User: What is the target, and where does the antibody sit on it?

Expert: It is a transcription elongation factor from Thermoprotei, or possibly one domain of it. The site spans two cysteine-bearing loops, the adjoining strands and a helix. Every structure and binding effect here comes from computational prediction, not measurement.

User: The target sequence is: MGKVFLVGDSLGRRRRGRRIRPRPKRKLPEIFQCPRCGEETVSVSKDKKLGVIKVICSNCGLSYQFEPNPYLHPVDYYSRFIDKFEESATGGLSIESKKVST

The starting antibody Fv is: VH: EVKLQESGGGLVQPGGSMKLSCVASGFDISEAWLSWVRQSPEKGLEWVAEIADAILNYATHYAESVKGKFIISRDDSKSRLYLQMNSLRAEDTGIYYCVLRPGDILMQDYWGQGTSVTVSS VL: DIQLTQSPAFMAASPGEKVTITCSVSSSSTGSSVHWYQQKSETSPKPWIYGGNILASGVPVRFSGSGSGTSYSLTISSMEAEDAATYYCQQMRRLTYTFGGGTKLEIK

In silico complex, binder last:
Amino acid sequence: MGKVFLVGDSLGRRRRGRRIRPRPKRKLPEIFQCPRCGEETVSVSKDKKLGVIKVICSNCGLSYQFEPNPYLHPVDYYSRFIDKFEESATGGLSIESKKVST
Amino acid sequence: EVKLQESGGGLVQPGGSMKLSCVASGFDISEAWLSWVRQSPEKGLEWVAEIADAILNYATHYAESVKGKFIISRDDSKSRLYLQMNSLRAEDTGIYYCVLRPGDILMQDYWGQGTSVTVSS
Amino acid sequence: DIQLTQSPAFMAASPGEKVTITCSVSSSSTGSSVHWYQQKSETSPKPWIYGGNILASGVPVRFSGSGSGTSYSLTISSMEAEDAATYYCQQMRRLTYTFGGGTKLEIK
């Protein structure tokens, strides 16, 4: 970095300190902390093919699916995701592997 | 029962190449992230590489020590994970484990038994 | 770079003793991001404790994990001969998936 904008400069992005052509602000997606890996990489999205809400960590792959509820916001699904993670932590429970059908 | 079996290890000369394979059974690997971890007496356990599932567009990540030399890949239809290892050096010697990390919050990770790789003249 | 330092590197415990193994992380982490593995001679590492306190399948309830910030521990409430093994801590951070150097635990 270290670009500087000077009066009359035709290449402002080469100049330090200021953007010449700001773009409209975009709403940032809500990103949450992963309870398994600790990275701020959990996102909540709707999977239109499956008709579910997916909560997924893009760093370690931790995931869960919820039924869509039009009254719930992304943070509500994230809270439920944390509850599910904490349920698996109580009592030292172990989880059986999924059955694979050929 | 989830089982992982590595193969393809052995003796190779410095500068050589080798391809490791891992076959999974008892689990649909399309729903899991996959990785390689190696172990040597001198360095202990070292994570080598990972490859995500389709949801994350099979994104790959590598340890700095193997970047540019190793290529991780997967074939979900054959339930297989691969590691192409190039430009091998003595420090790449070790036991290489296949590791399966399910995405499902309620499932545990699984490790194979390992395949031995020796890089020696 | 996140570094994991395990202490002690070696210890021995009598049957029935409480055992505590520590893992120091060079920067703050959540308990859920630190995991433990058990490895016995000539076998692969086995997942042992996930995150803070999730025991892997088949792990006896005498094992527990705890910690926060930069200090984490694995505890055996009452040592048994079968617990002799090497224990590794691990942190799952992007591009810095690192393991501790291990703690070798023997029965006396």

Expert: Numbering runs sequentially along each chain. H: and L: mark the antibody's heavy and light chains, and unprefixed residues belong to the target. Each mutant is compared with the baseline, the best design so far.

User: What does H:Phe27Tyr + H:Tyr110Glu + L:Leu55Asp do? Of the original residues, only H:Tyr110 reaches the target, grazing Glu96.

Expert: It is predicted to be neutral, so the baseline stays. The pose shifts, L:Asp55 brushes Ala89 and Thr90, and H:Asp109 gains a salt bridge with Arg36. H:Tyr27 and H:Glu110 make no lasting contact, so these positions are probably peripheral.

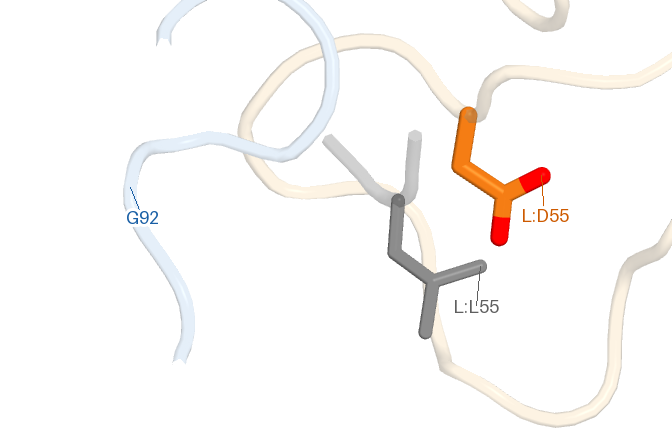
L:Leu55Asp near Gly92, with the old side chain gray, the new one orange and target residues blue. Each close-up shows one of several predicted models, with close polar atoms joined by dashes; the discussion ignores those that don't recur across predictions.

User: And H:Trp33Arg + L:Ser57Asp? The CDR-H1 tryptophan lies against the loop from Ser58 to Gly61, while the serine has no stable contact.

Expert: The pair is predicted to be deleterious, and the complex cannot be modelled reliably. A flexible, charged arginine may be a poor substitute for a broad ring, though the effect of L:Asp57 cannot be separated.

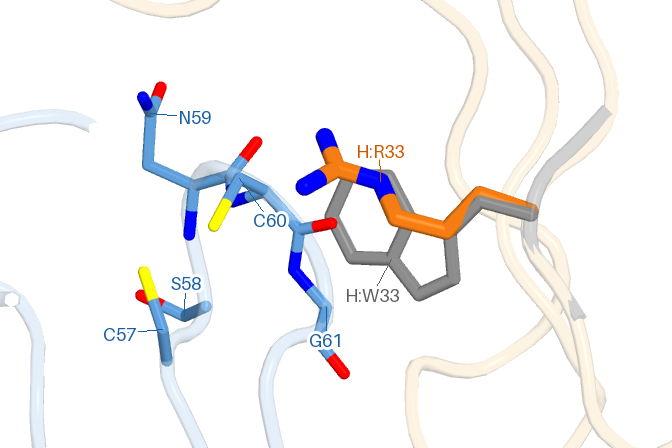
H:Trp33Arg overlaid on the earlier pose, beside Cys57 to Gly61.

User: What about H:Asp104Thr + L:Ser33Asn + L:Ile54Tyr? The aspartate skims Ser63, the serine touches Cys37 and hydrogen-bonds backbone to backbone with Arg36, and the isoleucine rests on Phe85 and Ala89.

Expert: This mutant is predicted to be beneficial and becomes the baseline. In a shifted pose, L:Asn33 hydrogen-bonds to the Pro35 backbone and lies along Arg36 to Gly38. L:Tyr54 keeps both helix contacts, H:Met107 joins it there, and H:Thr104 touches only lightly. An amide suited to exposed backbone and fuller coverage of the helix could both help, but no edit is isolated.

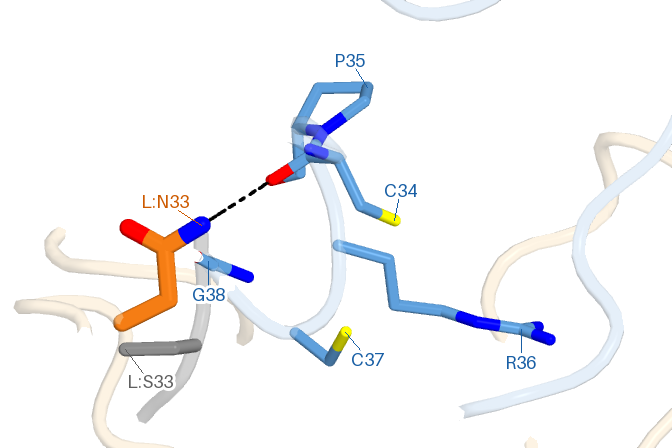
L:Ser33Asn beside Cys34 to Gly38.

User: How does L:Leu55Gly + L:Tyr97Gly fare? The leucine now contacts Leu93, and the tyrosine just reaches Asn59 and Cys60.

Expert: The predicted effect is deleterious. L:Gly55 only grazes Lys98 and L:Gly97 has no partner. The pose moves, costing the hydrogen bonds from H:Arg101 to Cys60 and L:Leu95 to Asn59. Two glycines may loosen the loops that support those bonds.

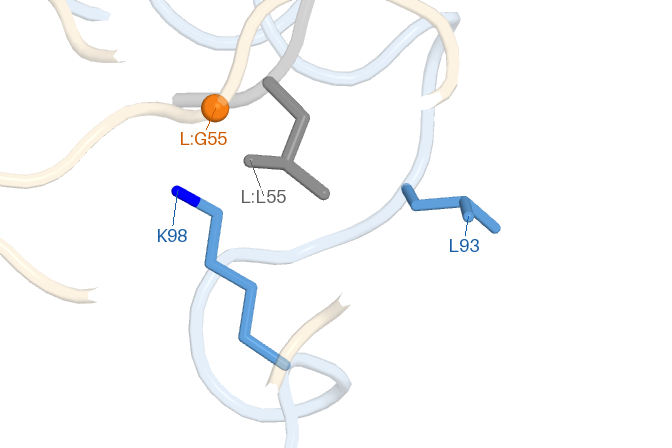
L:Leu55Gly with Leu93 and Lys98.

User: Suppose L:Tyr54Phe is made alone, where the tyrosine covers Phe85 and Ala89?

Expert: That is predicted to be neutral, and the tyrosine stays. Phenylalanine keeps Ala89 but not Phe85. The hydroxyl therefore seems dispensable in this CDR-L2 position.

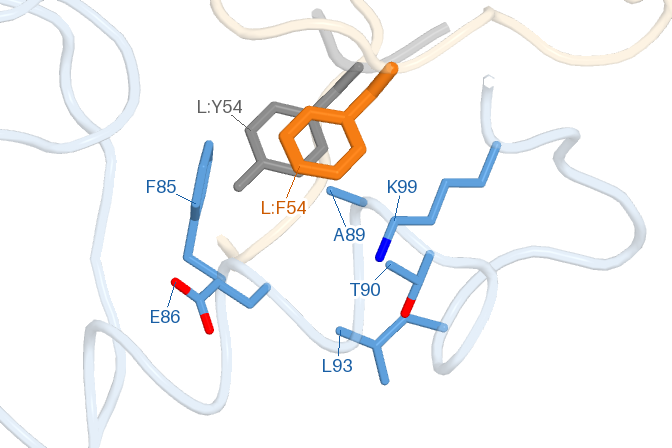
L:Tyr54Phe with Phe85, Ala89 and neighboring residues.

User: What happens with H:Trp33Phe + L:Leu95Ile? The tryptophan spans Asn59 to Gly61. The leucine leans on Asn59 and hydrogen-bonds to it through its own backbone.

Expert: Together they are predicted to be deleterious. Both stop packing against Asn59, although the hydrogen bond survives and H:Leu56 picks up Ile56. Thinner coverage of this loop is a plausible cause, and either edit could contribute.

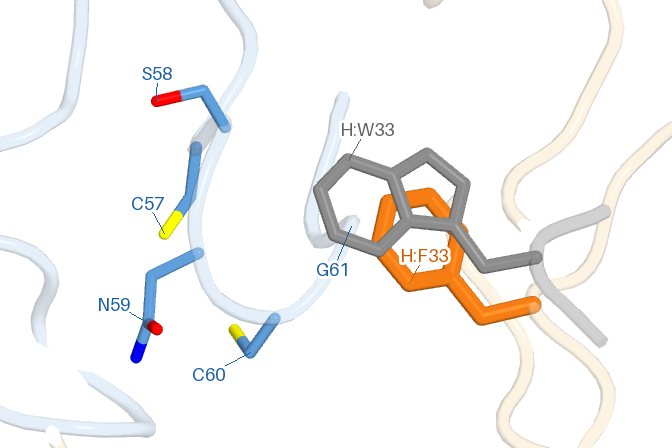
H:Trp33Phe against Cys57 to Gly61.

User: And H:Trp33Phe + L:Asn53Ile, pairing that edit with one at an asparagine that has no regular contact?

Expert: This too is predicted to be deleterious. L:Ile53 stays clear of the target, H:Phe33 again reaches only Cys60 and Gly61, and L:Arg94 loses a backbone hydrogen bond to Asn59. The shared edit suggests that a single ring is too small here.

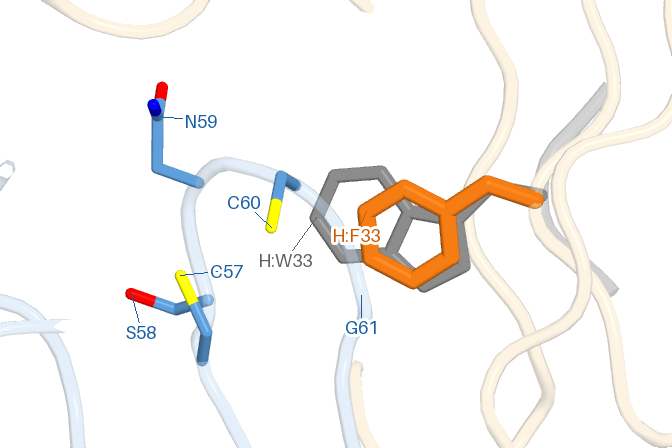
H:Trp33Phe beside Asn59, Cys60 and Gly61.

User: What does H:Trp33Lys do by itself to that contact with Asn59 to Gly61?

Expert: It is predicted to be strongly deleterious, leaving no trustworthy binding mode. This edit isolates the position. The loop offers largely backbone and small side chains, which probably suit a wide, flat indole better than a thin, charged lysine.

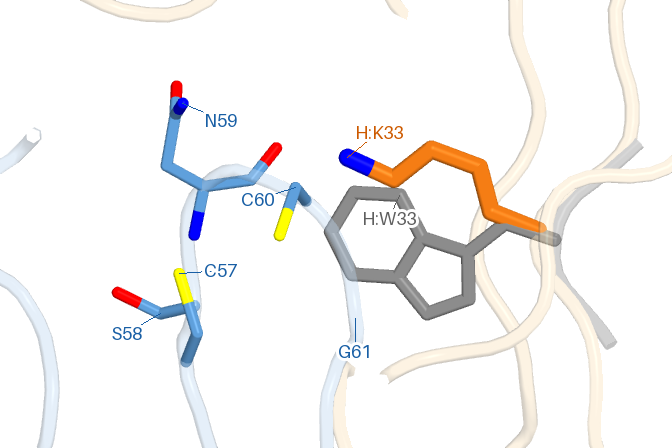
H:Trp33Lys superimposed on the earlier pose, near Cys57 to Gly61.

User: How about L:Tyr97Thr? That CDR-L3 tyrosine makes only glancing contact with Asn59 and Cys60.

Expert: The edit is predicted to be strongly beneficial and is carried into the baseline. Threonine makes no persistent target contact, so contacts do not explain the gain. It may relieve crowding while supporting the loop better than glycine would, but that is conjecture.

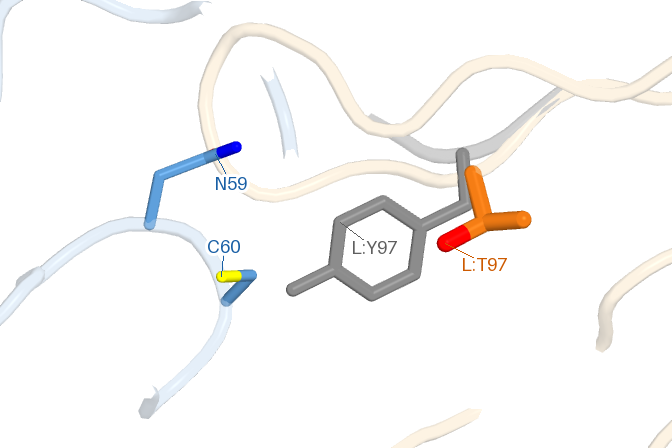
L:Tyr97Thr near Asn59 and Cys60.

User: And H:Ile105Val? This CDR-H3 isoleucine nestles among Leu62, Tyr64, Phe81, Lys84 and Phe85, with its backbone hydrogen-bonded to Ser88.

Expert: The prediction is neutral, so isoleucine remains. Valine merely brushes Tyr64 and Ser88, while L:Tyr54 gains Thr90. The contacts do not show why losing so much packing is tolerated.

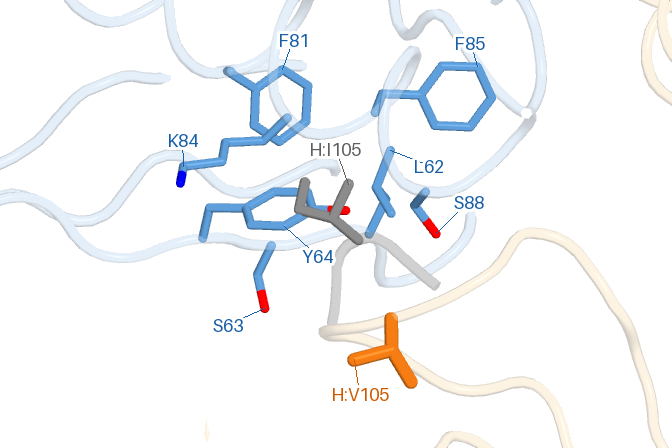
H:Ile105Val among Leu62, Tyr64, Phe81, Lys84, Phe85 and Ser88.

User: What of H:Gly103Gln + L:Leu55Asn + L:Met92Pro? The glycine's backbone bonds to Ser63, and the leucine currently has no firm contact. The methionine touches Cys37 and Cys60, with a backbone hydrogen bond to Asn59.

Expert: The combination is predicted to be strongly deleterious, and no dependable pose emerges. Proline lacks a backbone NH and could distort CDR-L3 where it meets both target loops. Glutamine might also crowd the strand, so the blame cannot be assigned.

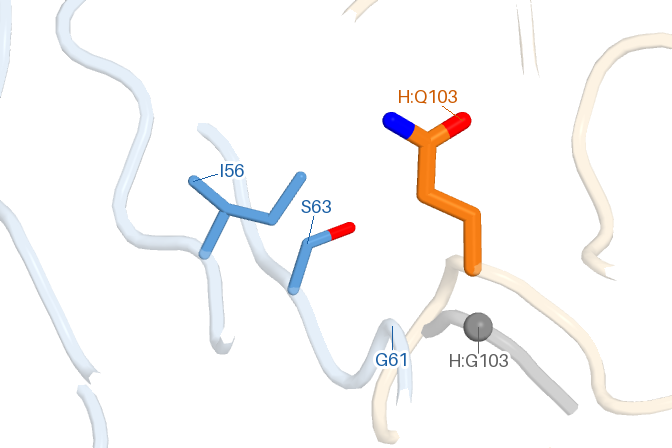
H:Gly103Gln with Ile56, Gly61 and Ser63.

User: What about H:Pro102Ser + L:Tyr54Met? The proline's backbone hydrogen-bonds to Arg36, and the tyrosine contacts Phe85, Ala89 and Leu93.

Expert: A strongly deleterious effect is predicted. H:Ser102 keeps the bond, but L:Met54 retains only Ala89. Packing is also lost between H:Arg101 and Cys60, and between L:His35 and Arg36. A floppier CDR-H3, a missing aromatic ring, or both may be responsible.

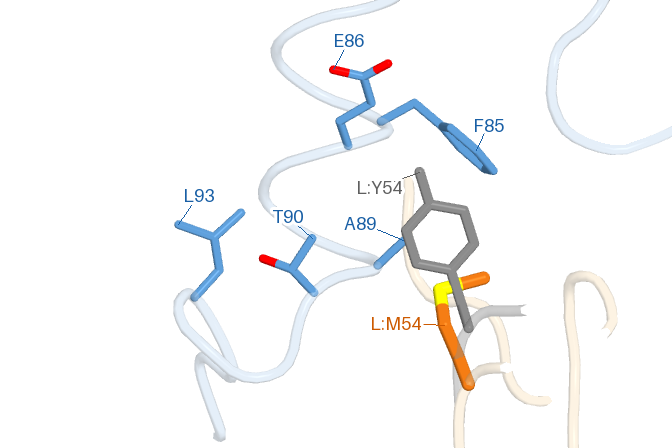
L:Tyr54Met near Phe85, Ala89 and Leu93.

User: How does H:Ile55Asp + H:Gly103Val turn out? The CDR-H2 isoleucine sits on Ile56, and the glycine pairs with the Ser63 backbone.

Expert: This pair is predicted to be beneficial, giving a new baseline. H:Asp55 keeps Ile56 and forms a salt bridge with Lys54, despite the like charge of Asp47 nearby. H:Val103 preserves the backbone pairing and adds contact with Gly61, while H:Met107 loses Ala89. Charge complementarity and valine's liking for extended backbone are both plausible contributors.

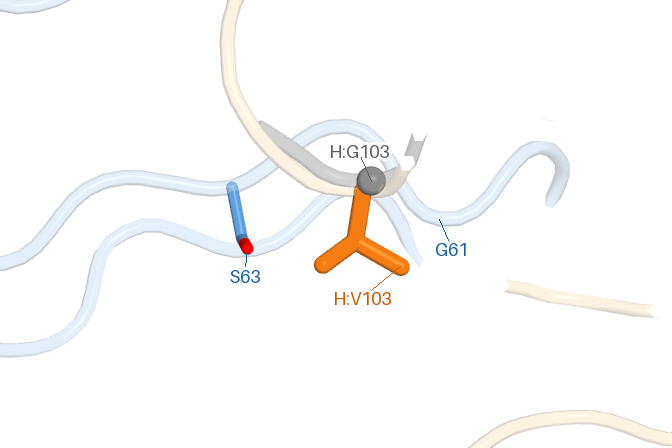
H:Gly103Val beside Gly61 and Ser63.

User: And L:Gly31Ser + L:Ser32Gly in CDR-L1? The glycine's backbone hydrogen-bonds to Gln33, and the serine bonds to Glu39.

Expert: The swap is predicted to be neutral and is not kept. Both bonds give way to faint contacts around Gln33, Cys37 and Gly38. They may be worth little because water competes for such polar groups.

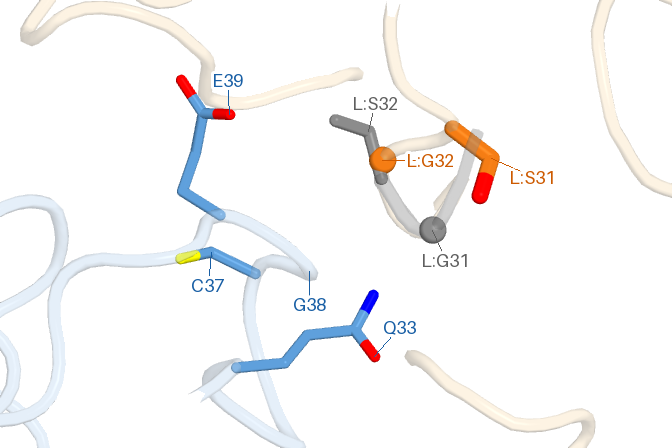
L:Gly31Ser + L:Ser32Gly with Gln33, Cys37, Gly38 and Glu39.

User: What does H:Asp55Trp + L:Leu95Phe do? The aspartate pairs with Lys54 and touches Ile56, while the leucine engages Asn59.

Expert: It is predicted to be deleterious. H:Trp55 spreads over Lys54, Ile56 and Gln65, and L:Phe95 adds Ser58, but the salt bridge is gone. Extra packing apparently does not make up for it, or the phenylalanine carries a cost of its own.

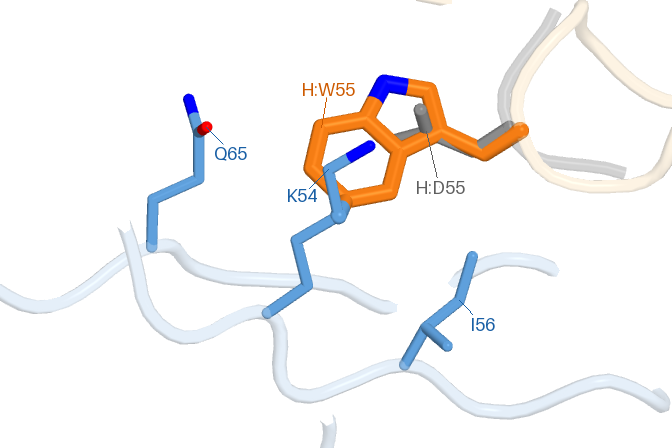
H:Asp55Trp against Lys54, Ile56 and Gln65.

User: How about H:Pro102Leu + L:Tyr54Leu + L:Arg93Ile? The original residues meet Arg36, the Phe85 and Ala89 pair, and Glu39, respectively.

Expert: The mutant is predicted to be deleterious. Those contacts persist and H:Leu102 adds Ile95, yet the pose shifts and CDR-L1 loses hydrogen bonds to Gln33, Cys37 and Glu39. Giving up proline's rigidity, the ring, or the positive charge beside Glu39 could each disturb the fit.

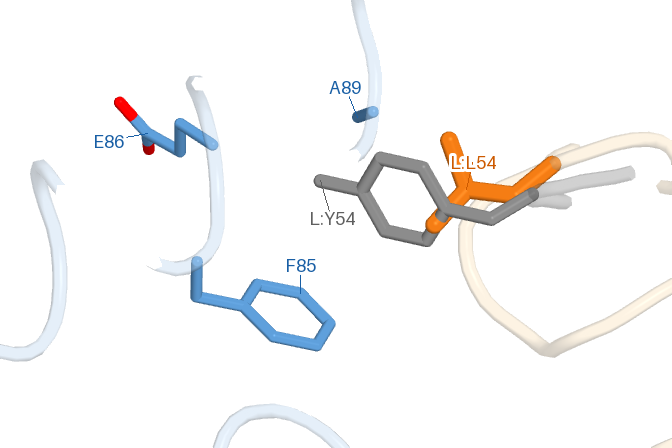
L:Tyr54Leu with Phe85, Glu86 and Ala89.

User: And H:Asp55Asn + H:Pro102Asp + H:Val103Tyr? The aspartate bridges to Lys54, the proline bonds to Arg36, and the valine lies along Gly61 and Ser63.

Expert: These are predicted to be strongly deleterious, with no credible placement on the target. Asparagine cannot form the salt bridge, proline's constraint disappears, and tyrosine may be too bulky beside the strand. Their shares are unknown.

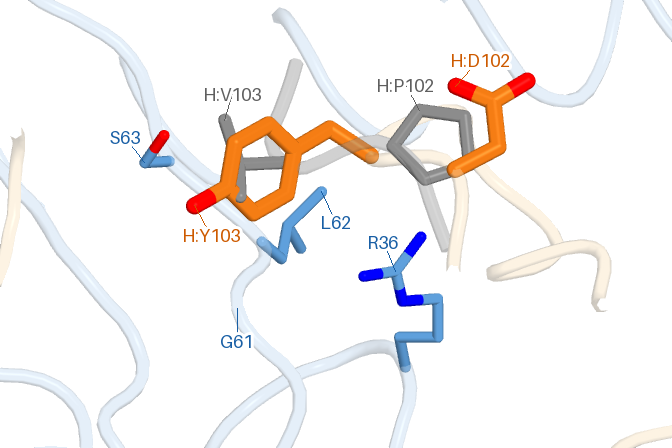
H:Pro102Asp + H:Val103Tyr near Arg36 and Gly61 to Ser63.

User: What happens with H:Arg101Gly + L:Asn33Asp? The arginine contacts Arg36, despite their like charges, and bonds to the Cys60 backbone. The asparagine bonds to the backbone from Pro35 to Cys37.

Expert: The predicted outcome is strongly deleterious, and the pose becomes uncertain. Glycine removes a side chain spanning both loops, and aspartate cannot donate hydrogen bonds to carbonyls as asparagine does. Those losses probably outweigh any better charge match with Arg36.

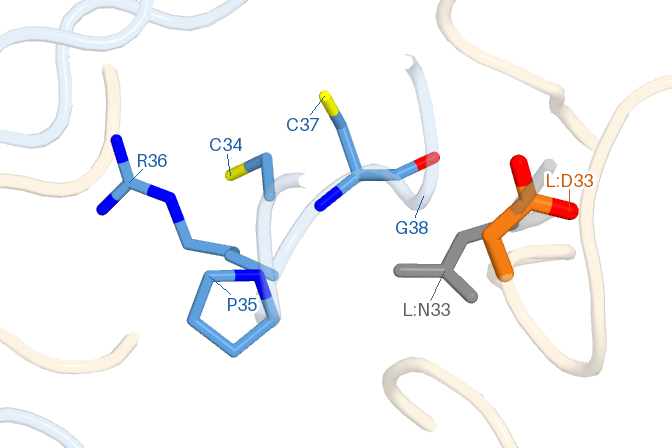
L:Asn33Asp beside Cys34 to Gly38.

User: Which design is best overall?

Expert: The one carrying H:Ile55Asp + H:Gly103Val + H:Asp104Thr + L:Ser33Asn + L:Ile54Tyr + L:Tyr97Thr. It is predicted to be far better than the start, with a confidently modelled interface.

Its sequence is: VH: EVKLQESGGGLVQPGGSMKLSCVASGFDISEAWLSWVRQSPEKGLEWVAEIADADLNYATHYAESVKGKFIISRDDSKSRLYLQMNSLRAEDTGIYYCVLRPVTILMQDYWGQGTSVTVSS VL: DIQLTQSPAFMAASPGEKVTITCSVSSSSTGSNVHWYQQKSETSPKPWIYGGNYLASGVPVRFSGSGSGTSYSLTISSMEAEDAATYYCQQMRRLTTTFGGGTKLEIK

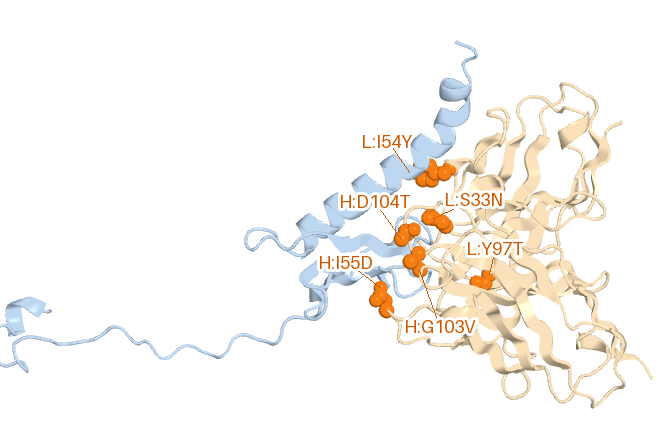
The final complex, with the target pale blue, the binder pale orange and the changed side chains as orange spheres.

User: So what does this target want from a binder?

Expert: The predictions favor a grip on both cysteine-bearing loops. The clearest preferences, each shown by a single edit, are to keep H:Trp33 over Asn59 to Gly61 and to use threonine in place of L:Tyr97.

Combined edits give softer support for hydrogen-bond donors at L:Asn33 and H:Arg101, a rigid H:Pro102, a compact H:Val103 paired with Ser63, and an acidic H:Asp55 facing Lys54. L:Met92 and L:Leu95 complete the hold on the loops. At the helix, L:Tyr54 can be either tyrosine or phenylalanine, and H:Ile105 tolerates valine.

The predictions argue against smaller or positively charged replacements for H:Trp33 and, less certainly, against large residues at H:Val103, proline at L:Met92 and glycines in place of supporting side chains. More contact alone does not reliably improve predicted binding.